# Fitting a nanobody to a SmpA / OmlA family protein

A protein surface rich in lysine, glutamate and arginine is comfortable in water. A binder has to replace that water with well-placed hydrogen bonds and complementary charges, while covering whatever hydrophobic side chains are exposed. This is the problem a nanobody faces on our target, a protein of the SmpA / OmlA family from the Bacteroidota/Chlorobiota group.

Target sequence: MRMFLWILGVMLLSACQKTEVKLANFDKNLWQSDSKGCKNTRLQMLISLEKQKEKLLGLSQEKVTEILGKPDRQDLQKRNAKRFVYYVSEGLQCGKGTNEGIALILQFGALNYVSEIYRNRYE

Starting nanobody: QVQLQESGGGLVAAGGSLRLSCAASGNISGILLTGWYRQAPGKERELVASIISKGQPMYADSVKGRFTISRDNAKNTVYLAMASLKPEDTAVYYCAALDRYIRYSGSPGDDGFDYWGQGTQVTVSS

Computed backbone of the complex, before any changes:
Amino acid sequence: MRMFLWILGVMLLSACQKTEVKLANFDKNLWQSDSKGCKNTRLQMLISLEKQKEKLLGLSQEKVTEILGKPDRQDLQKRNAKRFVYYVSEGLQCGKGTNEGIALILQFGALNYVSEIYRNRYE
Amino acid sequence: QVQLQESGGGLVAAGGSLRLSCAASGNISGILLTGWYRQAPGKERELVASIISKGQPMYADSVKGRFTISRDNAKNTVYLAMASLKPEDTAVYYCAALDRYIRYSGSPGDDGFDYWGQGTQVTVSS
């Protein structure tokens, strides 16, 4: 049992020691130019970004901000967990329509690392 | 449930043209984005072109200037007009769509589209 814990710890350290994260075919400036997703530019970028979302799992809030820029919203959850919300399509957040926009959501776990990435409607 | 049906594939000589169609049926009101993918034998699927519900298109660099994506909202159909075809365009072409009502978290490496057609073969002979 103690040998298993040592092996698991080494694997976790290796994952945390990634020195550079770069998204292929991703233009941060173009992504940020569509803050709140009201131009649908982020929607057209979304699929390419989601295909490589594993590069974002386990990252800190600071590293996510370096890669994706400032989120459109930061929601606090139970036990100080946090969500970064990037709206990707137009919706109620743009002051029009009857539907929520969809967002790319990065859920941070209790240790403040990205634990889940998903898209869903978001108000 | 949404169904996507591709048509318009076939055999064509290099330099020729084809137009693919993707007809959508079912509960289509949530569709925000429709895309065309292709997969050549032994290669990964790659996005070729996409179009949002309001008609704004996007293209892969390899097809820019040769392919045109468009939509006919009355027919719930998205088209891929392919011109100046090359042997390297030979692939199975798939239509895919993203639905605003589907929560998606996907596996690493997943393409992120919620609905897929069965594919249509395009073969470009030299």
């Amino acid at each position: 049992m103690r040998m298993f814990l040592w092996i698991l710890g080494v694997m976790l350290l290796s994952a945390c020691q990634k020195t550079e994260v770069k998204l292929a075919n991703f233009d941060k400036n173009l992504w940020q130019s569509d803050s709140k997703g009201c131009k649908n530019t982020r929607l057209q970028m979304l699929i390419s970004l989601e295909k490589q979302k594993e590069k974002l799992l386990g990252l800190s809030q600071e590293k996510v901000t370096e890669i994706l820029g400032k989120p459109d919203r930061q929601d606090l959850q139970k036990r100080n967990a946090k969500r970064f919300v990037y709206y990707v399509s137009e919706g109620l957040q743009c002051g029009k329509g009857t539907n929520e926009g969809i967002a790319l959501i990065l859920q941070f776990g209790a240790l403040n690392y990205v634990s889940e990435i998903y898209r869903n409607r978001y108000e | 449930q949404v169904q996507l049906q591709e048509s318009g594939g076939g055999l064509v000589a290099a330099g020729g043209s084809l137009r693919l169609s993707c007809a959508a049926s079912g509960n289509i009101s949530g569709i925000l984005l429709t895309g065309w993918y292709r997969q050549a034998p032994g290669k990964e699927r790659e996005l070729v072109a996409s179009i949002i519900s309001k008609g704004q298109p996007m293209y892969a660099d390899s097809v820019k200037g040769r392919f045109t994506i468009s939509r006919d909202n009355a027919k719930n159909t998205v088209y891929l007009a392919m011109a100046s075809l090359k042997p390297e365009d030979t692939a199975v072409y798939y239509c895919a769509a993203l639905d605003r009502y589907i929560r998606y978290s996907g596996s690493p490496g997943d393409d992120g589209f919620d609905y897929w057609g069965q594919g249509t073969q395009v073969t470009v002979s030299s």

Every structure and outcome here comes from a prediction model, and none is measured in a lab. Each variant is compared with the reference, meaning the best design so far. Residues are numbered sequentially along each chain, not by an antibody scheme.

## Arginine 103 to isoleucine

Arg103, in the binder's long CDR3 loop, forms a salt bridge with target Glu116 and lies against Tyr118 and Asn120. Given isoleucine here, the variant is expected to fall short of the reference in binding.

The model can no longer place the binder reliably. A purely hydrocarbon side chain probably suits this polar patch poorly.

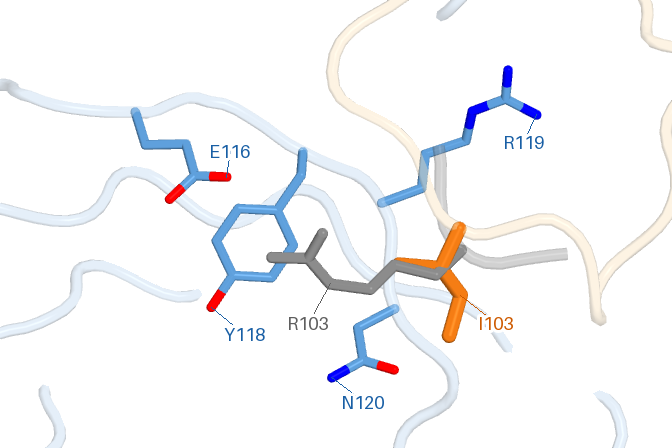
Arginine 103 to isoleucine, with the old side chain in gray, the new one in orange, and target Glu116, Tyr118, Arg119 and Asn120 in blue. Dashes in these pictures mark polar contacts in a single prediction; the text goes by what most predictions agree on, which may be fewer bonds.

## Proline 108 to glutamine

Pro108 in CDR3 rests against target Glu54. From what the model says, glutamine likely diminishes binding sharply.

No dependable complex emerges. Proline restricts the backbone, so its removal may loosen a loop shape that the interface needs.

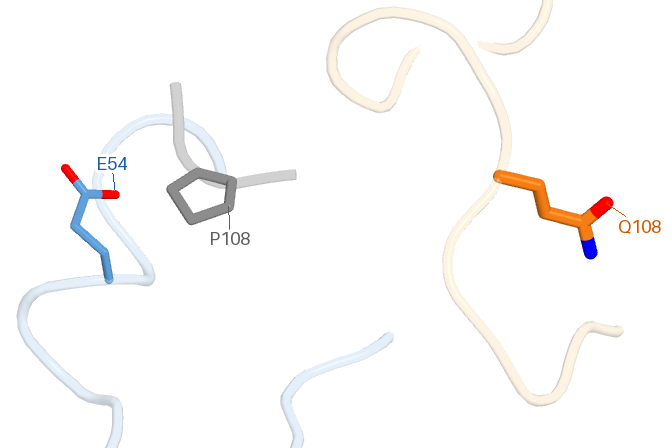
Proline 108 to glutamine, overlaid on the reference pose beside target Glu54.

## Tyrosine 104 to glutamine

Tyr104 in CDR3 contacts target Glu50 and Arg119, and its backbone hydrogen bonds to that of Arg119. The binder bearing glutamine is predicted to stick less well than the reference.

Its position on the target becomes uncertain. Glutamine could make the same backbone bond, which suggests that the broad aromatic ring is what it lacks.

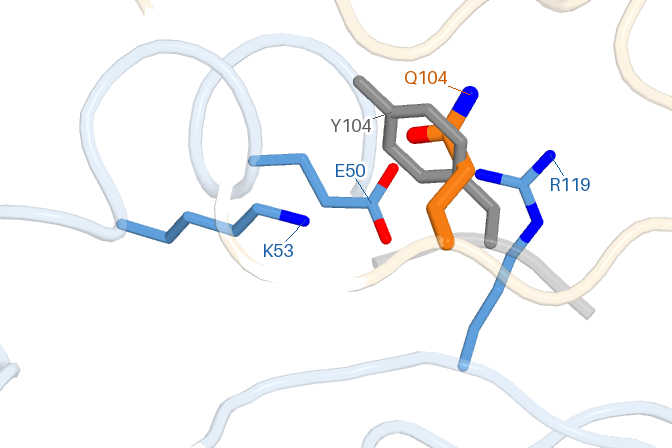
Tyrosine 104 to glutamine, with target Glu50, Lys53 and Arg119.

## Glycine 106 to arginine

The backbone of Gly106 in CDR3 hydrogen bonds to target Lys53. Computed against the reference, arginine here is strongly negative for binding.

The model finds no convincing arrangement. The loop may need glycine's small size or its unusual backbone freedom.

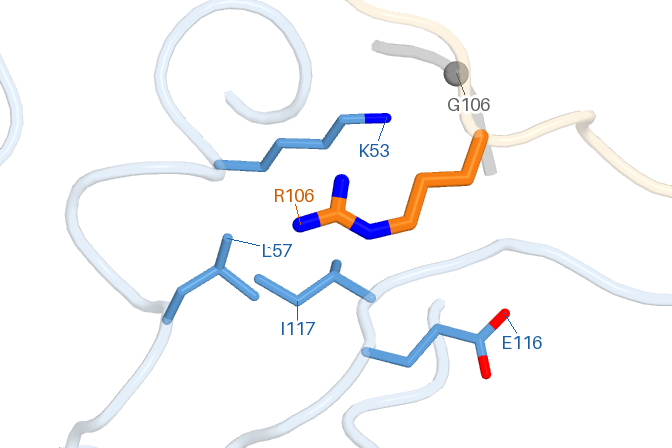
Glycine 106 to arginine, with target Lys53, Leu57, Glu116 and Ile117.

## Methionine 58 to serine

Met58 in the binder's CDR2 leans on Gln44, in a target helix. With serine in its place, predicted binding goes up.

Ser58 only grazes Gln44, so new contacts don't explain the gain. A small polar residue may simply be easier to accommodate. This variant becomes the reference.

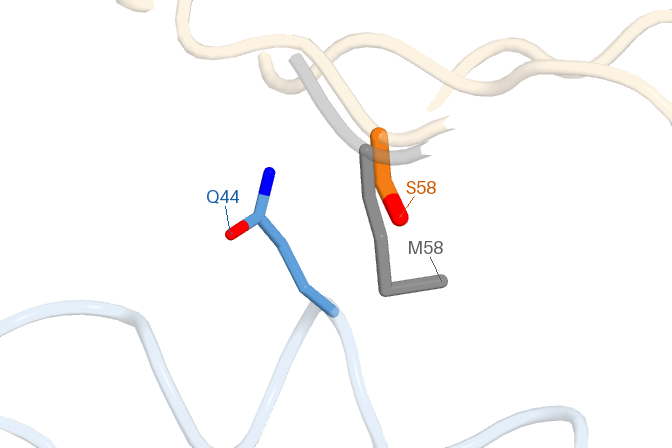
Methionine 58 to serine, beside target Gln44.

## Serine 105 to glycine

Ser105 in CDR3 touches target Tyr118 and hydrogen bonds through its backbone to Lys53. Given glycine, the variant is expected to fall far short of the reference.

The binding mode is now unclear. Losing the side chain and placing two glycines in a row may leave the loop too flexible.

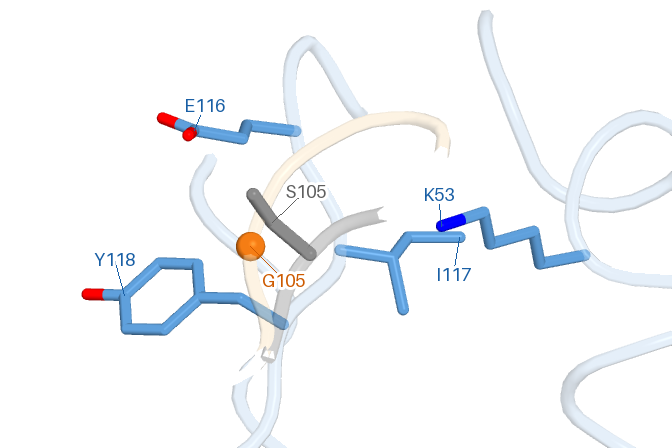
Serine 105 to glycine, with target Lys53, Glu116, Ile117 and Tyr118.

## Glycine 106 to serine

This mutation adds a small side chain to binder Gly106, whose backbone bonds to target Lys53. The model says it likely weakens binding.

The hydrogen bond survives, so the contacts don't account for the loss. With both serine and arginine disfavored, the loop probably prefers a conformation that glycine adopts most easily.

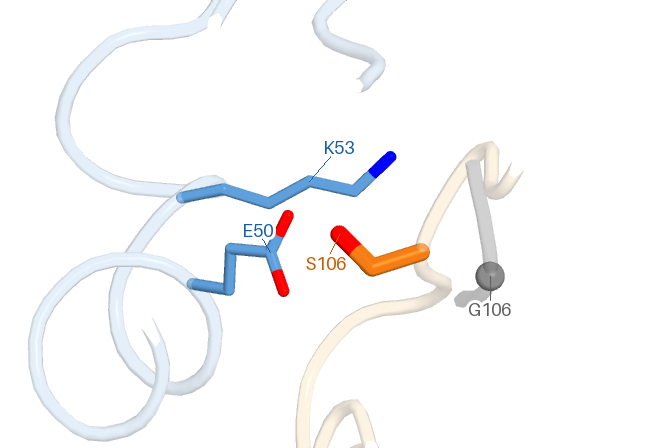
Glycine 106 to serine, with target Glu50 and Lys53.

## Leucine 32 to isoleucine

Leu32 in the binder's CDR1 sits against target Ile102. The binder bearing isoleucine is predicted to stick about as well as the reference.

Ile32 reaches target Leu43 as well as Ile102, and binder Arg100 now also meets that isoleucine. Either isomer seems adequate for this hydrophobic spot, and Leu32 stays.

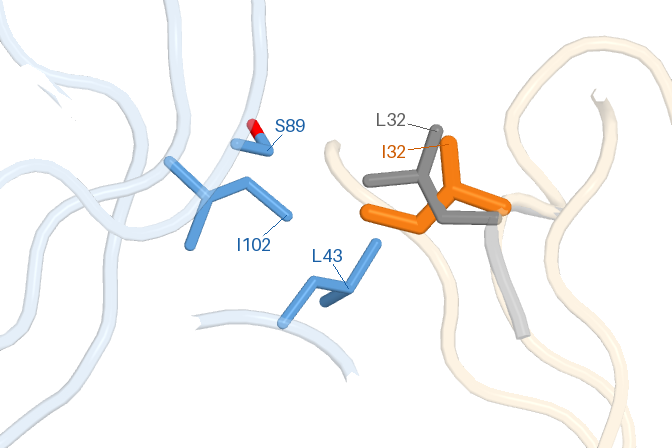
Leucine 32 to isoleucine, with target Leu43, Ser89 and Ile102.

## Leucine 33 to serine

Leu33 in CDR1 only brushes target Leu43 and Ile47. The computed effect of serine here is strongly negative for binding.

The binder has no reliable placement. Such light contacts hardly explain so large a loss, but leucine may also support neighboring loops or shield hydrophobic surface.

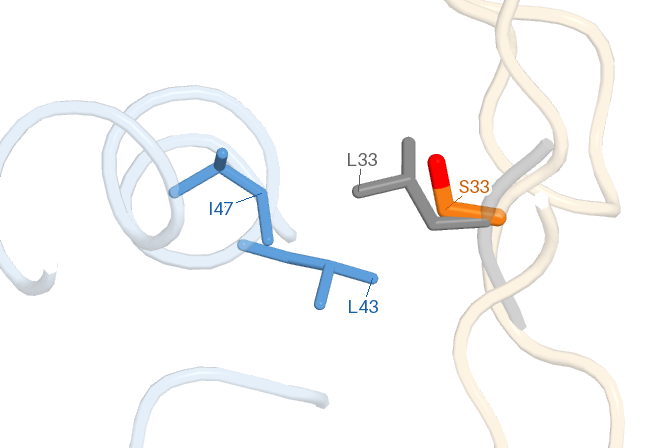
Leucine 33 to serine, overlaid on the reference pose with target Leu43 and Ile47.

## Leucine 32 to alanine

Alanine trims binder Leu32, which contacts target Ile102, to a methyl group. Predicted binding goes down.

Ala32 scarcely reaches target Leu43 and Ile102, while binder Arg100 shifts from target Asn99 toward Glu100 and Ile102. Together with the isoleucine variant, this suggests that position 32 needs hydrophobic bulk more than an exact shape.

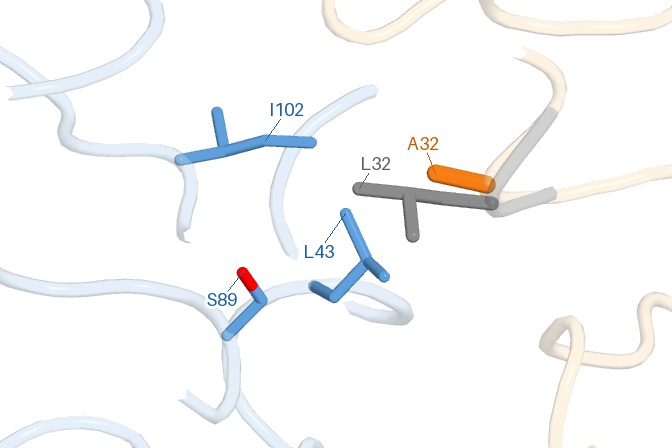
Leucine 32 to alanine, with target Leu43, Ser89 and Ile102.

## Isoleucine 102 to valine

The binder's own Ile102, in CDR3, makes glancing contact with target Arg119 and Asn120. Given valine, the variant is expected to bind far less well than the reference.

Removing a single carbon leaves the model unsure of the complex. The contacts offer no explanation, though isoleucine may brace the loop internally.

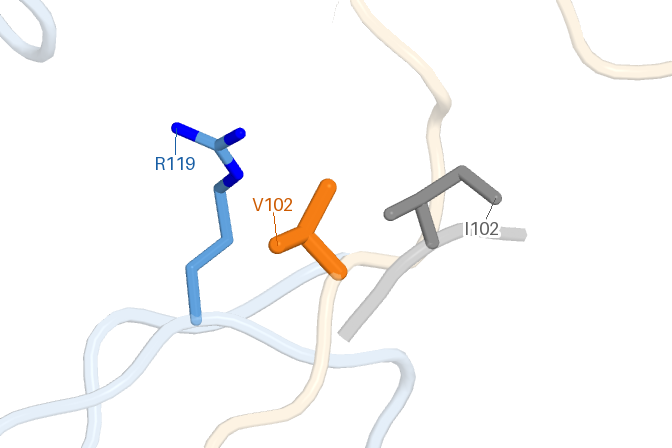
Binder isoleucine 102 to valine, overlaid on the reference pose beside target Arg119.

## Arginine 103 to serine

Serine replaces binder Arg103, the partner of target Glu116, Tyr118 and Asn120. According to the model, this likely diminishes binding.

Ser103 trades those contacts for a hydrogen bond to the backbone of target Arg119. Elsewhere, binder Leu32 gains target Leu43 and binder Arg100 loses its packing against Asn99. Serine may be too small to cover this part of the strand.

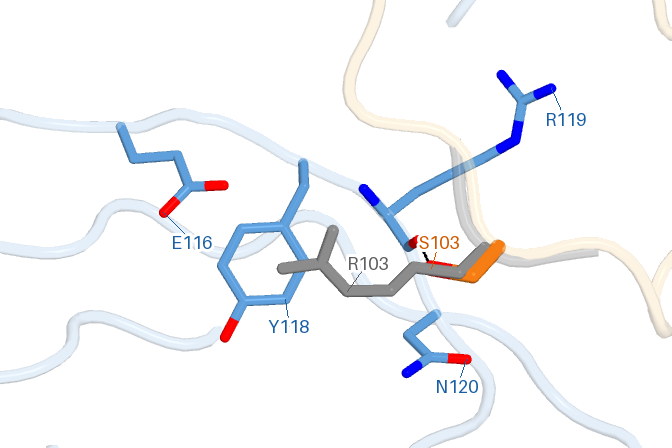
Arginine 103 to serine, with target Glu116, Tyr118, Arg119 and Asn120.

## Isoleucine 52 to threonine

Ile52 in CDR2 lies against target Asn40, Leu43 and Gln44. The binder bearing threonine is predicted to stick better than the reference.

Thr52 keeps Leu43 and Gln44 but releases Asn40. Binder Gln56 now hydrogen bonds to that asparagine and to the backbone of target Lys39, and binder Ser58 settles against Gln44. The shorter branched side chain plausibly lets its neighbors move closer. Thr52 joins Ser58 in the new reference.

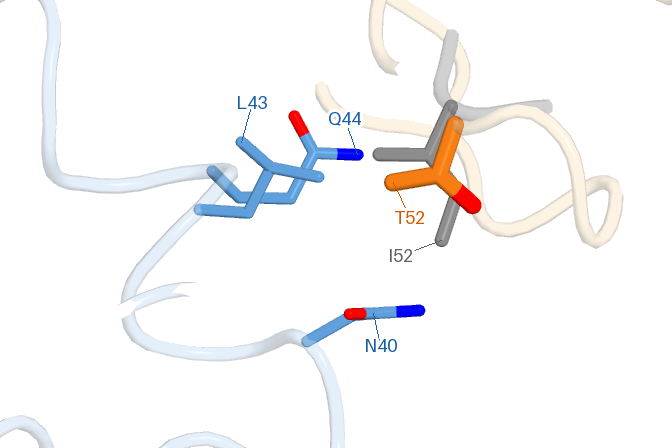
Isoleucine 52 to threonine, with target Asn40, Leu43 and Gln44.

## Threonine 52 to glutamine

Binder Thr52, touching target Leu43 and Gln44, now becomes glutamine. Computed against the reference, the outcome is strongly negative for binding.

Gln52 keeps both contacts and bonds to the backbone of target Asn40, while binder Lys54 presses against target Glu90. However, the contacts that Gln56 and Ser58 have just gained disappear. The longer side chain probably wins its own hydrogen bond at its neighbors' expense.

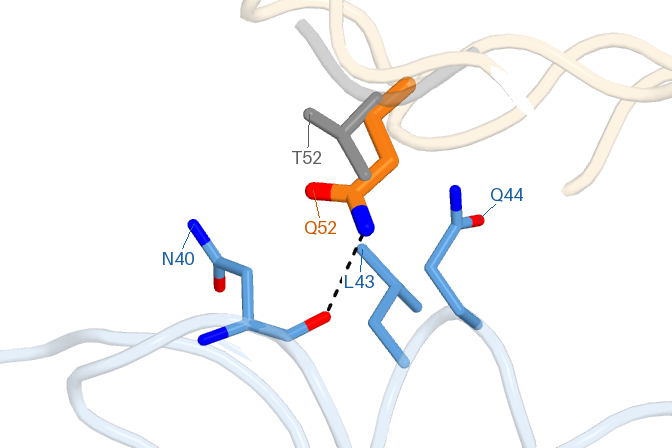
Threonine 52 to glutamine, with target Asn40, Leu43 and Gln44.

## Arginine 100 to tyrosine

Arg100 in CDR3 meets a target loop, touching Asn99 and hydrogen bonding to the backbone of Glu100. From what the model says, tyrosine likely reduces binding.

Tyr100 bonds to the backbone of target Asn99 and spreads across Asn99, Glu100, Gly101, Ile102 and Arg121. The wider footprint doesn't explain the decline, but losing a positive charge near Glu100 might.

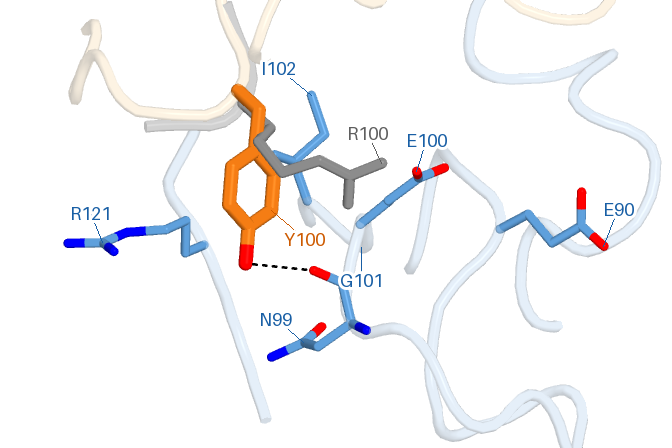
Arginine 100 to tyrosine, with target Glu90, Asn99, Glu100, Gly101, Ile102 and Arg121.

## Tyrosine 101 to arginine

Tyr101 in CDR3 rests on target Arg121. With arginine here, predicted binding stays about level.

Arg101 makes only faint contact with Arg121. Target Gln44 gains a hydrogen bond to the backbone of binder Pro57 and loses one to binder Ser50. The ring appears dispensable, though the reference keeps Tyr101.

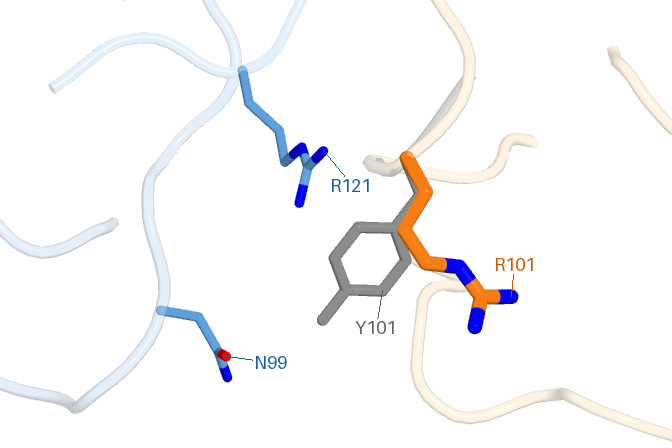
Tyrosine 101 to arginine, with target Asn99 and Arg121.

## Arginine 103 to threonine

Binder Arg103 pairs with target Glu116 and lies along Tyr118 and Asn120. Given threonine, the variant is expected to roughly equal the reference in binding.

Thr103 both touches and hydrogen bonds to Asn120, so the salt bridge seems replaceable. Threonine may manage this by combining the hydroxyl that isoleucine lacks with more bulk than serine, although those variants have slightly different backgrounds. Arg103 stays.

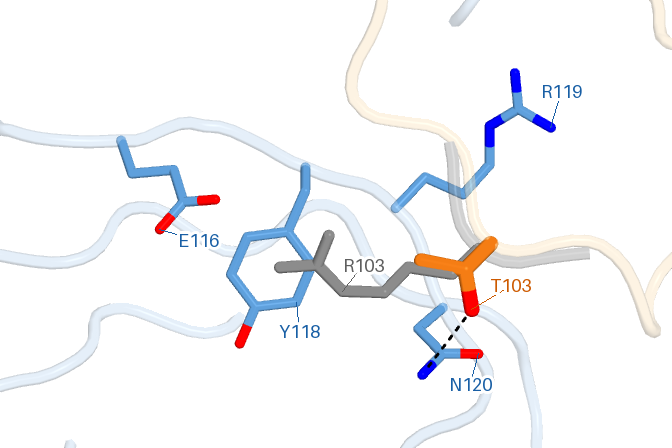
Arginine 103 to threonine, with target Glu116, Tyr118, Arg119 and Asn120.

## Serine 107 to proline

Ser107 in CDR3 just skims target Lys53. The model says proline likely enhances binding.

Pro107 is no more engaged with Lys53, but binder Ser105 now bonds to that lysine through its side chain instead of its backbone, and also to the backbone of target Ile117. Proline probably stiffens the loop in a shape that aims the serine hydroxyl well. The mutation is kept.

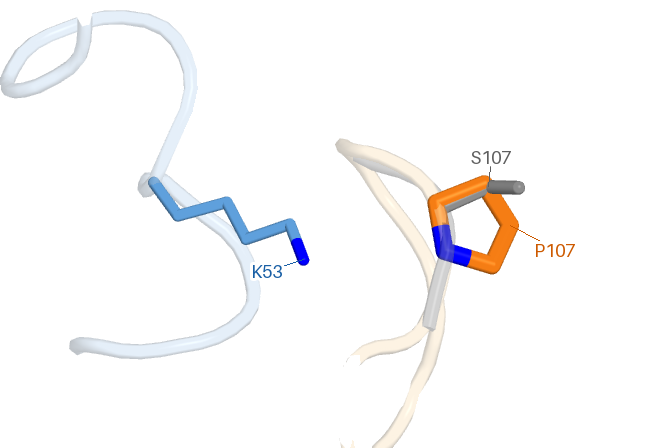
Serine 107 to proline, beside target Lys53.

## Threonine 52, serine 58 and proline 107 together

The best design overall combines isoleucine 52 to threonine, methionine 58 to serine and serine 107 to proline. It is predicted to bind far better than the starting nanobody, and the model is confident of its interface.

Final sequence: QVQLQESGGGLVAAGGSLRLSCAASGNISGILLTGWYRQAPGKERELVASITSKGQPSYADSVKGRFTISRDNAKNTVYLAMASLKPEDTAVYYCAALDRYIRYSGPPGDDGFDYWGQGTQVTVSS

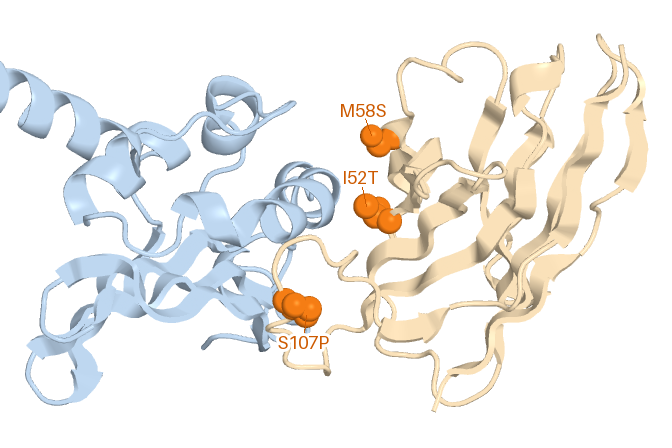
The final complex, with the target in pale blue, the binder in pale orange and the mutated side chains as orange spheres.

## What this target wants from a binder

The predictions favor a well-shaped CDR3 that follows the target strand around Arg119 and reaches the nearby helical surface. Binder Tyr104 supplies an aromatic ring and backbone pairing, and Ser105 a small hydrogen-bonding side chain. Glycine at 106, prolines at 107 and 108, and isoleucine at 102 probably maintain the shape. Arginine is preferred to tyrosine at 100, position 103 accepts arginine or threonine, and 101 accepts tyrosine or arginine.

Binder Lys54, Asp111 and Asp114 form modelled salt bridges with target Glu90, Lys51 and Arg119, respectively, though no variant tests them.

Near target Leu43 and Ile102, the predictions favor sizeable hydrophobic residues at binder positions 32 and 33. Facing target Asn40 and Gln44, they favor compact polar residues at 52 and 58, with room for binder Gln56 to hydrogen bond. They argue against a long side chain at 52, replacing glycine at 106, loosening CDR3, or trimming a hydrophobic residue merely because it makes little contact with the target.